Target: very short patch repair endonuclease, from Pseudomonadota: MTDVHDRETRSRNMAAIKGRDTKPEKLLRSALHGAGFRFRLNAPLPGKPDLTLKKHRATVYVHGCFWHMHDCPRFKYPGGDNADFWRAKLERNAERDGEVTGKLLAAGWRQLVVWECALVGKGRLDLSEVVNSIGIWLTSDAKTGEIAGEFG
Starting design, a 91-residue minibinder: MILLKNEEGEIKKFQIIVNLEKLEVRAQLDYKKPDGTIIRQAETIPGVKDEDDADRIGHEMFFEGLKKIDVKGKELIEHSSSLEYLDDEER

Modelled complex:
């Protein structure tokens, strides 16, 4: 029977699978490299994109869901005595995000946002599916786009 | 939870760091003083069971930390992902 040591084997396999200790942007970068995409890491563009794909005139940003106020379960306004402080910081970040997008589009660049929730946590997608979605977007005519996690 | 002291300077960074190899989650708050010195406050929760448990604990620590951080007279200098998983450059 195939189940005699499955629990111990599954525990070791889960640890090996969950042994990723890589930041979300590095995780995505490694997956795209392994899939054969060519990109630059330190392009001098607005907002410092995580990846730049010159062939497609495209930029990719990995956004933290809290810091960029993503409409998903990973974002909520902080409460407590500091609520006004954090709301002001988050609102300024949103203003900056709009400024970055405007500058990119005006300069002829395309922007893809990959949300943190697509890469880590409860709603995360299979990494191969994220890579495939990026490929589809890159070959499309879209000027902007986003990839987000799934929450039911 | 982090016992955050009133420090002079700017809030440089607040982050939750997940280490699945050690099965722990760390809340880390850095202040940058006007003279450039970095002051770091940190708390580590061991005994994390898996990635889903780490994410749950990390989010709890993150939002409780935001309530308790001493923000009086401070600016946030840097921010990144809400949670960061450690990479080859472990701290």
């Amino acid at each position: 029977m195939t189940d005699v040591h499955d629990r111990e084997t599954r525990s070791r396999n889960m640890a090996a699978i969950k042994g990723r200790d890589t930041k979300p942007e590095k995780l995505l970068r490694s997956a795209l490299h392994g899939a054969g995409f060519r990109f630059r890491l330190n392009a001098p563009l607005p907002g410092k994109p995580d990846l730049t794909l010159k062939k497609h005139r495209a930029t990719v940003y990995v956004h933290g869901c809290f810091w960029h106020m993503h409409d998903c379960p990973r974002f909520k306004y902080p409460g407590g005595d500091n609520a006004d402080f954090w709301r002001a910081k988050l609102e300024r970040n949103a203003e900056r995000d709009g400024e970055v997008t405007g500058k990119l589009l005006a300069a002829g660049w395309r922007q893809l946002v990959v949300w943190e929730c697509a890469l880590v946590g409860k709603g995360r997608l299979d990494l191969s599916e994220v890579v495939n979605s990026i490929g589809i977007w890159l070959t499309s005519d879209a000027k902007t786009g986003e990839i987000a996690g799934e929450f039911g | 939870m982090i016992l955050l002291k009133n420090e002079e300077g700017e809030i440089k960074k607040f982050q939750i760091i997940v280490n699945l190899e050690k099965l722990e989650v760390r809340a880390q708050l850095d202040y940058k003083k006007p003279d450039g010195t970095i002051i770091r406050q940190a708390e580590t929760i061991p005994g994390v069971k898996d990635e889903d448990d780490a994410d749950r604990i990390g989010h709890e620590m993150f939002f409780e930390g935001l309530k308790k951080i001493d923000v009086k007279g401070k600016e946030l200098i840097e921010h990144s992902s809400s949670l960061e998983y450690l990479d080859d450059e472990e701290r």
Every pose and every verdict on binding here comes out of structure prediction; none has been measured in a laboratory.

I'm curious whether changing Phe62 to Lys, Leu86 to Met and Asp87 to Phe together leaves the target bound more firmly than the baseline, here the starting design, does. Phe62 sits on the binder's helix, against the target's Phe66 and Trp67. Leu86 and Asp87 lie in the loop near the C-terminus: Leu86 only skims the target's Asp21 and Thr22, while Asp87 pairs backbone to backbone with Asp21 and forms a salt bridge with Lys26.

Prediction: No, far less firmly. The model no longer settles on a reliable placement, so there are no new contacts to read. Lys62 probably puts a charge where an aromatic ring suited Phe66 and Trp67, and Phe87 cannot pair with Lys26, but the round doesn't separate the three changes. The baseline stays.

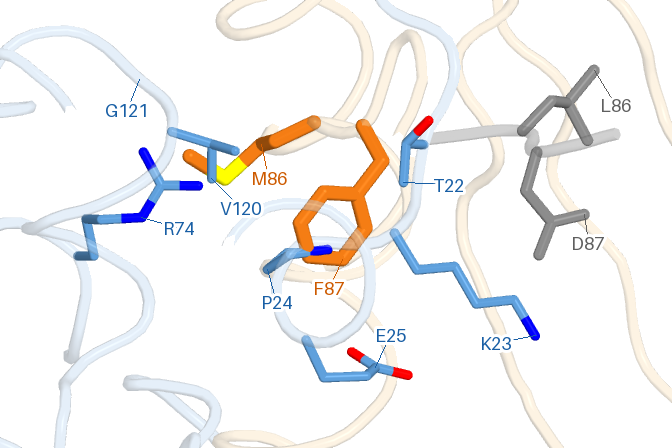
Phe62Lys, Leu86Met and Asp87Phe round: close-up of Asp87Phe and Leu86Met laid onto the earlier pose, old side chains gray, new ones orange, and target residues, including Thr22, Lys23 and Pro24, blue. Here and below, any dashes link polar atoms that lie close in one sampled model; only those that persist from model to model count as bonds in the text.

Please excuse the basic question, but what does Phe63Tyr do to affinity for the target? Phe63 is the next helix residue, resting on the target's Phe66 and Lys76.

Prediction: It lowers it, plainly though not drastically. Tyr63 keeps both neighbors, adds Pro78, and its side chain hydrogen-bonds to the backbone of Arg74 and Lys76. Locally that looks like a gain, yet the binder as a whole adopts a different pose. The contacts don't explain the loss. The baseline stays.

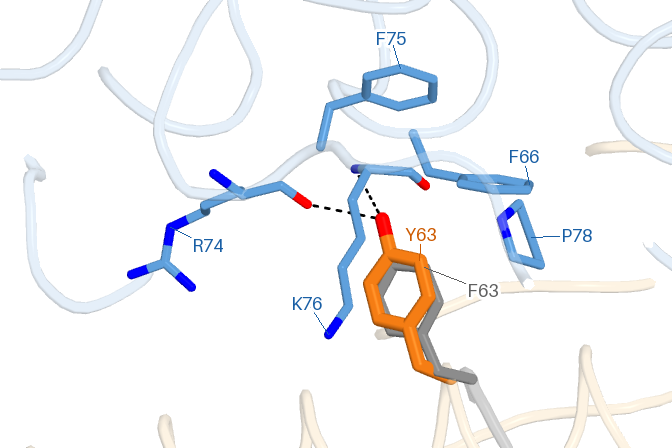
Close-up of Phe63Tyr with the target's Phe66, Arg74, Phe75, Lys76 and Pro78.

I only have budget for variants that improve binding. Does Ser80Gly qualify? Ser80 sits on the binder's fifth strand, where its backbone hydrogen-bonds to the target's Trp67.

Prediction: It doesn't; modelled binding drops sharply, and no placement can be trusted. Glycine still has the backbone that makes this bond, so the missing side chain is not a direct explanation. A possible reason is glycine's flexibility, which may loosen the strand. The baseline stays.

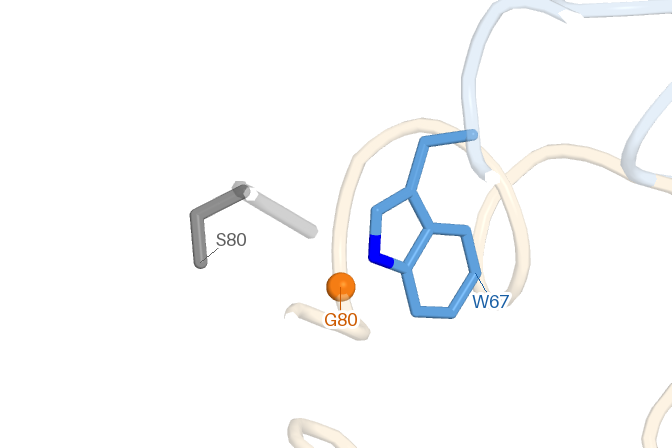
Close-up of Ser80Gly, laid onto the earlier pose, with the target's Trp67.

Is the combination of Glu51Arg, Leu76Met and Glu84Asp harmful or helpful? Glu51, on the helix, forms a salt bridge with the target's Arg124. Leu76, on strand five, lies against Trp67 and Lys89. Glu84, on strand six, pairs with Lys23.

Prediction: Harmful, apparently, and by a wide margin. Arg51 now faces Arg124 with the same charge, Met76 has no lasting contact, and Asp84 keeps its salt bridge with Lys23. The pose shifts too. Repulsion at position 51 is a likely contributor, though the three changes are never tested apart. The baseline stays.

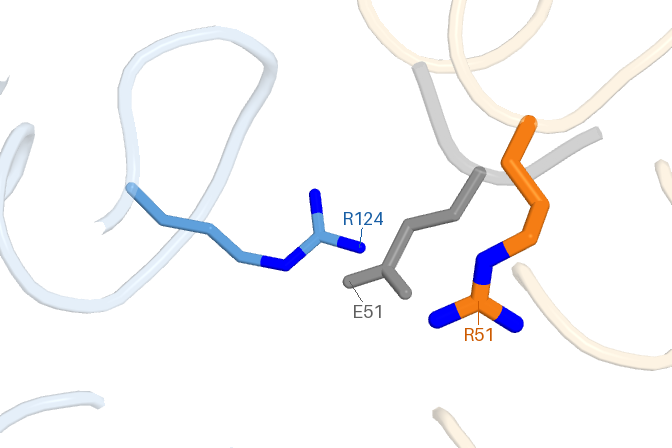
Close-up of Glu51Arg, the old binder laid onto the new pose, with the target's Arg124.

What's the predicted binding outcome of His79Ser? His79 is on strand five, lying against the target's Trp67.

Prediction: An improvement. Ser79 still touches Trp67, but the larger difference is elsewhere: the pose shifts so that Ile2 reaches Trp67 and Trp86, and Leu4 reaches Phe85. Hydrogen bonds from Ser81 and Ser82 are lost on the way. The added greasy contact on the first strand probably outweighs them. Ser79 is carried forward, and this design becomes the baseline.

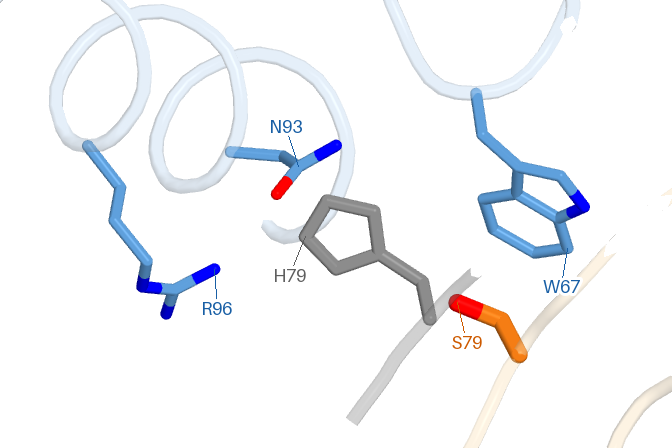
Close-up of His79Ser with the target's Trp67, Asn93 and Arg96.

Would His59Tyr, Lys67Thr and Ser80Tyr, made together, hold the target more firmly than the new baseline? On the helix, His59 hydrogen-bonds to the target's Arg74, and Lys67 lies over Gly79 while its backbone bonds to Asn82. On strand five, the backbone of Ser80 bonds to Trp67.

Prediction: No, far less firmly. The pose is again too uncertain to read. Tyrosine is much bulkier than serine and may not fit at position 80, but any of the three changes could be responsible. The baseline stays.

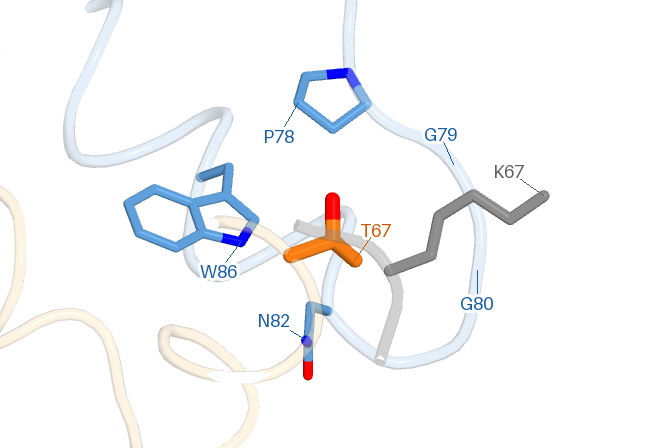
Close-up of Lys67Thr, laid onto the earlier pose, with the target's Pro78, Gly79, Gly80, Asn82 and Trp86.

What do Lys74Gln, Ser82Gln and Arg91Glu together do to affinity for the target? All three are loop positions. Lys74 lies at the edge of Phe85, Ser82 makes slight contact with Phe66 and Trp67, and Arg91, the last residue, touches nothing steadily.

Prediction: They reduce it severely. The binder takes up a different pose, in which Gln82 lies loosely among Asn13, Ala15, Ile17, Thr22 and Lys23, while positions 74 and 91 have no steady contact. Such minor contacts don't show why the loss is so large. The baseline stays.

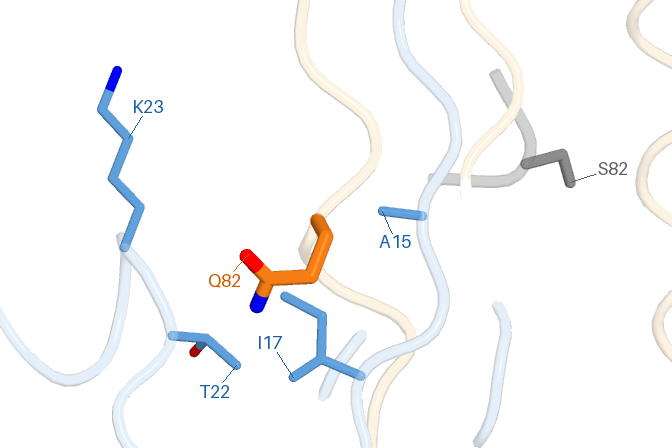
Close-up of Ser82Gln, the old binder laid onto the new pose, with the target's Ala15, Ile17, Thr22 and Lys23.

With a budget only for improvements, does the set Met1Phe, Glu21Leu and Phe62Ser qualify? Met1, at the start of the first strand, lightly meets the target's Trp67. Glu21 is in a loop with no steady contact. Phe62 rests on Phe66 and Trp67.

Prediction: It doesn't; expected binding goes down steeply. Phe1 still meets Trp67 lightly, Leu21 finds nothing, and Ser62 has lost its contact altogether as the pose shifts. Losing an aromatic side chain beside two aromatic target residues is the likeliest cause, though the other changes can't be cleared. The baseline stays.

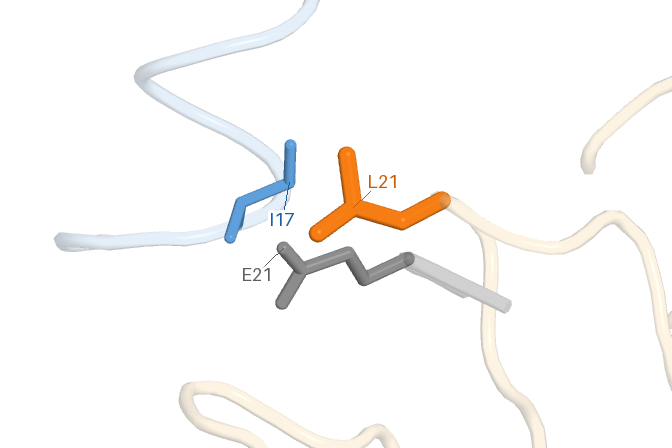
Close-up of Glu21Leu with the target's Ile17.

Is Ile39Glu harmful or helpful? Ile39 is on the fourth strand and has no steady contact with the target.

Prediction: Harmful, apparently, and heavily so. Glu39 doesn't touch the target either, but the pose shifts, and Ile2 and Leu4 lose their contacts with Trp67, Trp86 and Phe85. Swapping a greasy residue for a charged one may disturb the binder's own fold. The baseline stays.

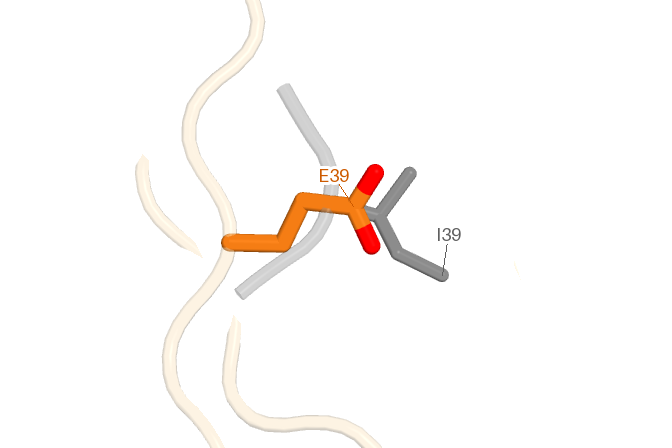
Close-up of Ile39Glu, where no target residue is near enough to be drawn.

What's the predicted binding outcome of Ile2Val, Phe63Glu and Glu89Gln together? Ile2, on the first strand, lies against the target's Trp67 and Trp86. Phe63, on the helix, meets Phe66 and Lys76. Glu89, in the C-terminal loop, forms a salt bridge with Lys18.

Prediction: A large reduction, with no dependable pose. Glu63 likely suits Phe66 poorly, since a charge replaces a ring, and uncharged Gln89 cannot form the salt bridge. How the blame divides is unknown. The baseline stays.

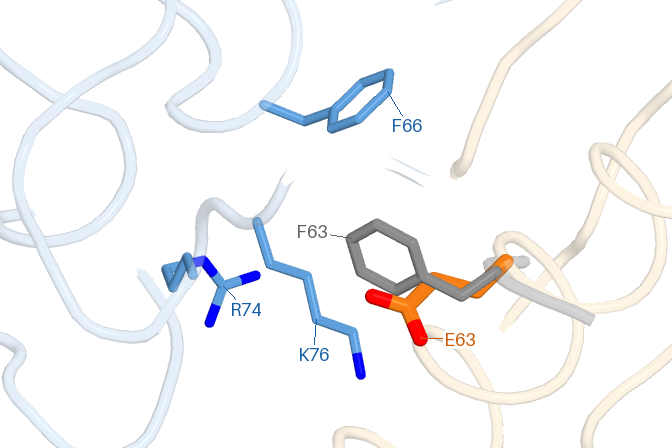
Close-up of Phe63Glu, laid onto the earlier pose, with the target's Phe66, Arg74 and Lys76.

Does Arg56Asp leave the target bound more firmly than the baseline? Arg56 is on the helix and makes no steady contact.

Prediction: No, far less firmly. Yet Asp56 gains salt bridges with the target's Arg74 and Lys122, and Glu78 gains one with Lys89. Meanwhile the pose shifts and Ile2 and Leu4 lose their greasy contacts. The new charge pairs probably don't repay that loss. The baseline stays.

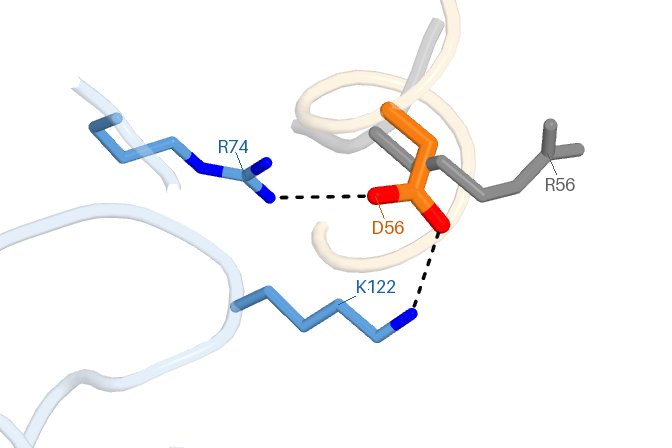
Close-up of Arg56Asp, the old binder laid onto the new pose, with the target's Arg74 and Lys122.

And what do Lys32Gln, Phe63Tyr and Ser79His do to affinity as a group? Lys32, on the third strand, has no steady contact. Phe63 rests on Phe66 and Lys76, and Ser79 touches Trp67. The last change restores the starting design's histidine.

Prediction: They raise it. Gln32 now touches Met14, as do Ile11, Asp30 and Ile38. Tyr63 keeps its neighbors and hydrogen-bonds to the backbone of Arg74 and Lys76; His79 keeps Trp67 and bonds to Asn93. The wider contact likely helps, but no single change can claim the gain. Phe63Tyr alone lowered predicted binding earlier, so its effect depends on the surrounding design. All three are carried forward into a new baseline.

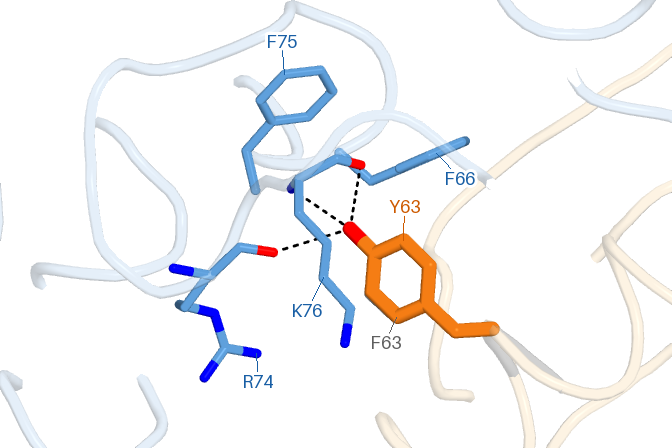
Close-up of Phe63Tyr, the old binder laid onto the new pose, with the target's Phe66, Arg74, Phe75 and Lys76.

For a budget reserved for improvements, does Val71Thr qualify? Val71 sits in the loop after the helix, against Asn82, Phe85 and Trp86.

Prediction: It doesn't; modelled binding is flat. Thr71 keeps all three neighbors and adds a hydrogen bond to Asn82. The two side chains are similar in size, so the polar gain may simply offset some lost greasiness. The baseline stays.

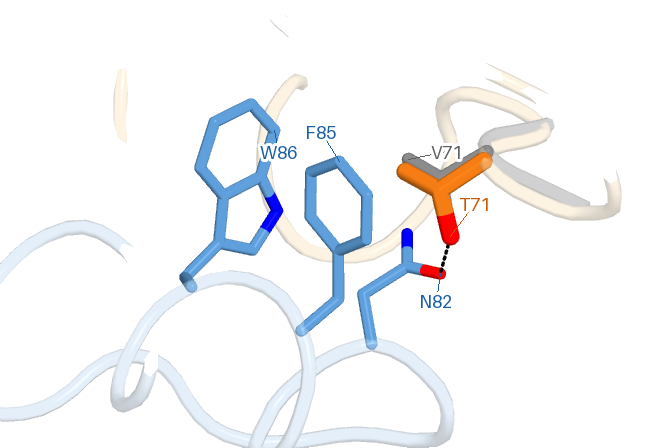
Close-up of Val71Thr with the target's Asn82, Phe85 and Trp86.

Are Arg26Lys, Arg40His and Phe62Tyr harmful or helpful together? Arg26 and Arg40, on strands three and four, have no steady contact. Phe62 now rests on Phe66 alone.

Prediction: Harmful, apparently, and strongly. Tyr62 still meets Phe66, and the other two still touch nothing, but the whole pose is different. The contacts leave the cause open. The baseline stays.

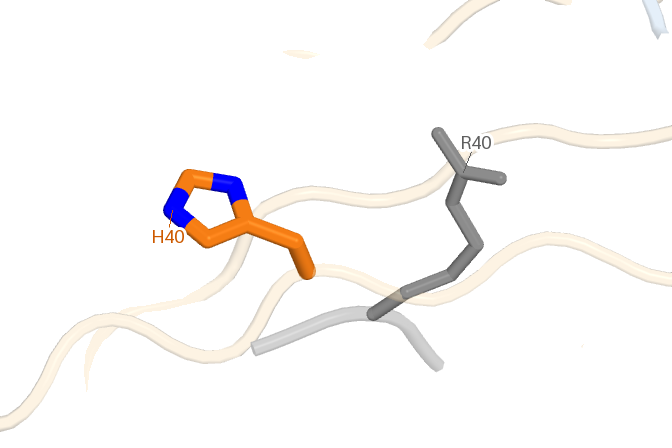
Close-up of Arg40His, the old binder laid onto the new pose, with no target residue near enough to be drawn.

What's the predicted outcome of Leu3Ile, Gln32Phe and Arg40Gln? Leu3, on the first strand, lightly meets Met14 and Ala15. Gln32 touches Met14, and Arg40 touches nothing steadily.

Prediction: No meaningful shift. Ile3 and Phe32 have no steady contact, Gln40 comes loosely near Asp6, and Ile11 and Ile38 let go of Met14. Contact with Met14 therefore seems to contribute little by itself. The baseline stays.

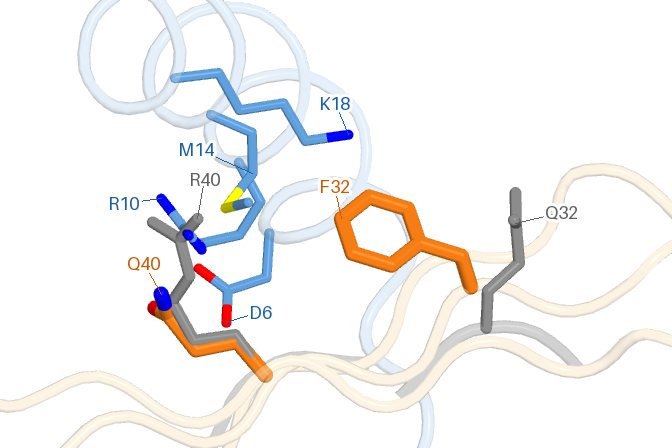
Close-up of Gln32Phe and Arg40Gln, the old binder laid onto the new pose, with the target's Asp6, Arg10, Met14 and Lys18.

Does Lys74Phe make the target more firmly bound than the baseline? Lys74 is in the loop before strand five, at the margin of Phe85.

Prediction: No, just as firmly. Phe74 remains at that margin, and Val71 loses its contact with Trp86. A position this peripheral probably has little to offer even a large aromatic ring. The baseline stays.

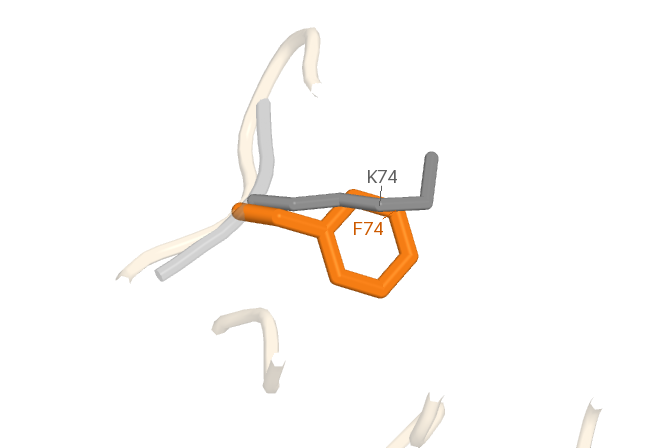
Close-up of Lys74Phe, with no target residue near enough to be drawn.

The best design is therefore the one from the Lys32Gln, Phe63Tyr and Ser79His round. Since His79 is back, it differs from the start only by Lys32Gln and Phe63Tyr, and it is predicted to bind far better: MILLKNEEGEIKKFQIIVNLEKLEVRAQLDYQKPDGTIIRQAETIPGVKDEDDADRIGHEMFYEGLKKIDVKGKELIEHSSSLEYLDDEER

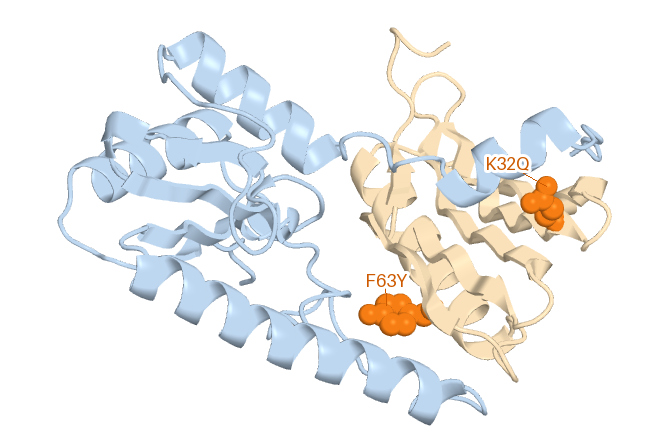
The whole final complex, target pale blue and binder pale orange, with the side chains that differ from the start as orange spheres.

What does this target want from a binder? The predictions favor a helix that sets aromatic and greasy side chains against Phe66, Pro78 and Trp86. Phe62 is best kept: lysine, serine and tyrosine there all come with large losses, though always alongside other changes. Position 63 favors an aromatic, with tyrosine suiting the final design but not the first. Leu66 fills the greasy spot between these target residues.

Around that core, the target is basic and calls for acids: Glu51 for Lys23, Asp52 for Arg124, Asp55 for Arg74, Asp87 for Lys26 and Glu90 for Arg20. Arginine at 51 looks unwise. On the strands, Ile2 and Leu4 should stay greasy against Trp67, Trp86 and Phe85, and Ser80 is best left alone. Positions 71 and 74 tolerate the single changes tried.

Finally, the predictions warn against Glu39 and Asp56. Neither replaces a residue that touches the target, yet both go with a shifted pose and a large loss. An added salt bridge is no bargain if it costs the greasy contacts.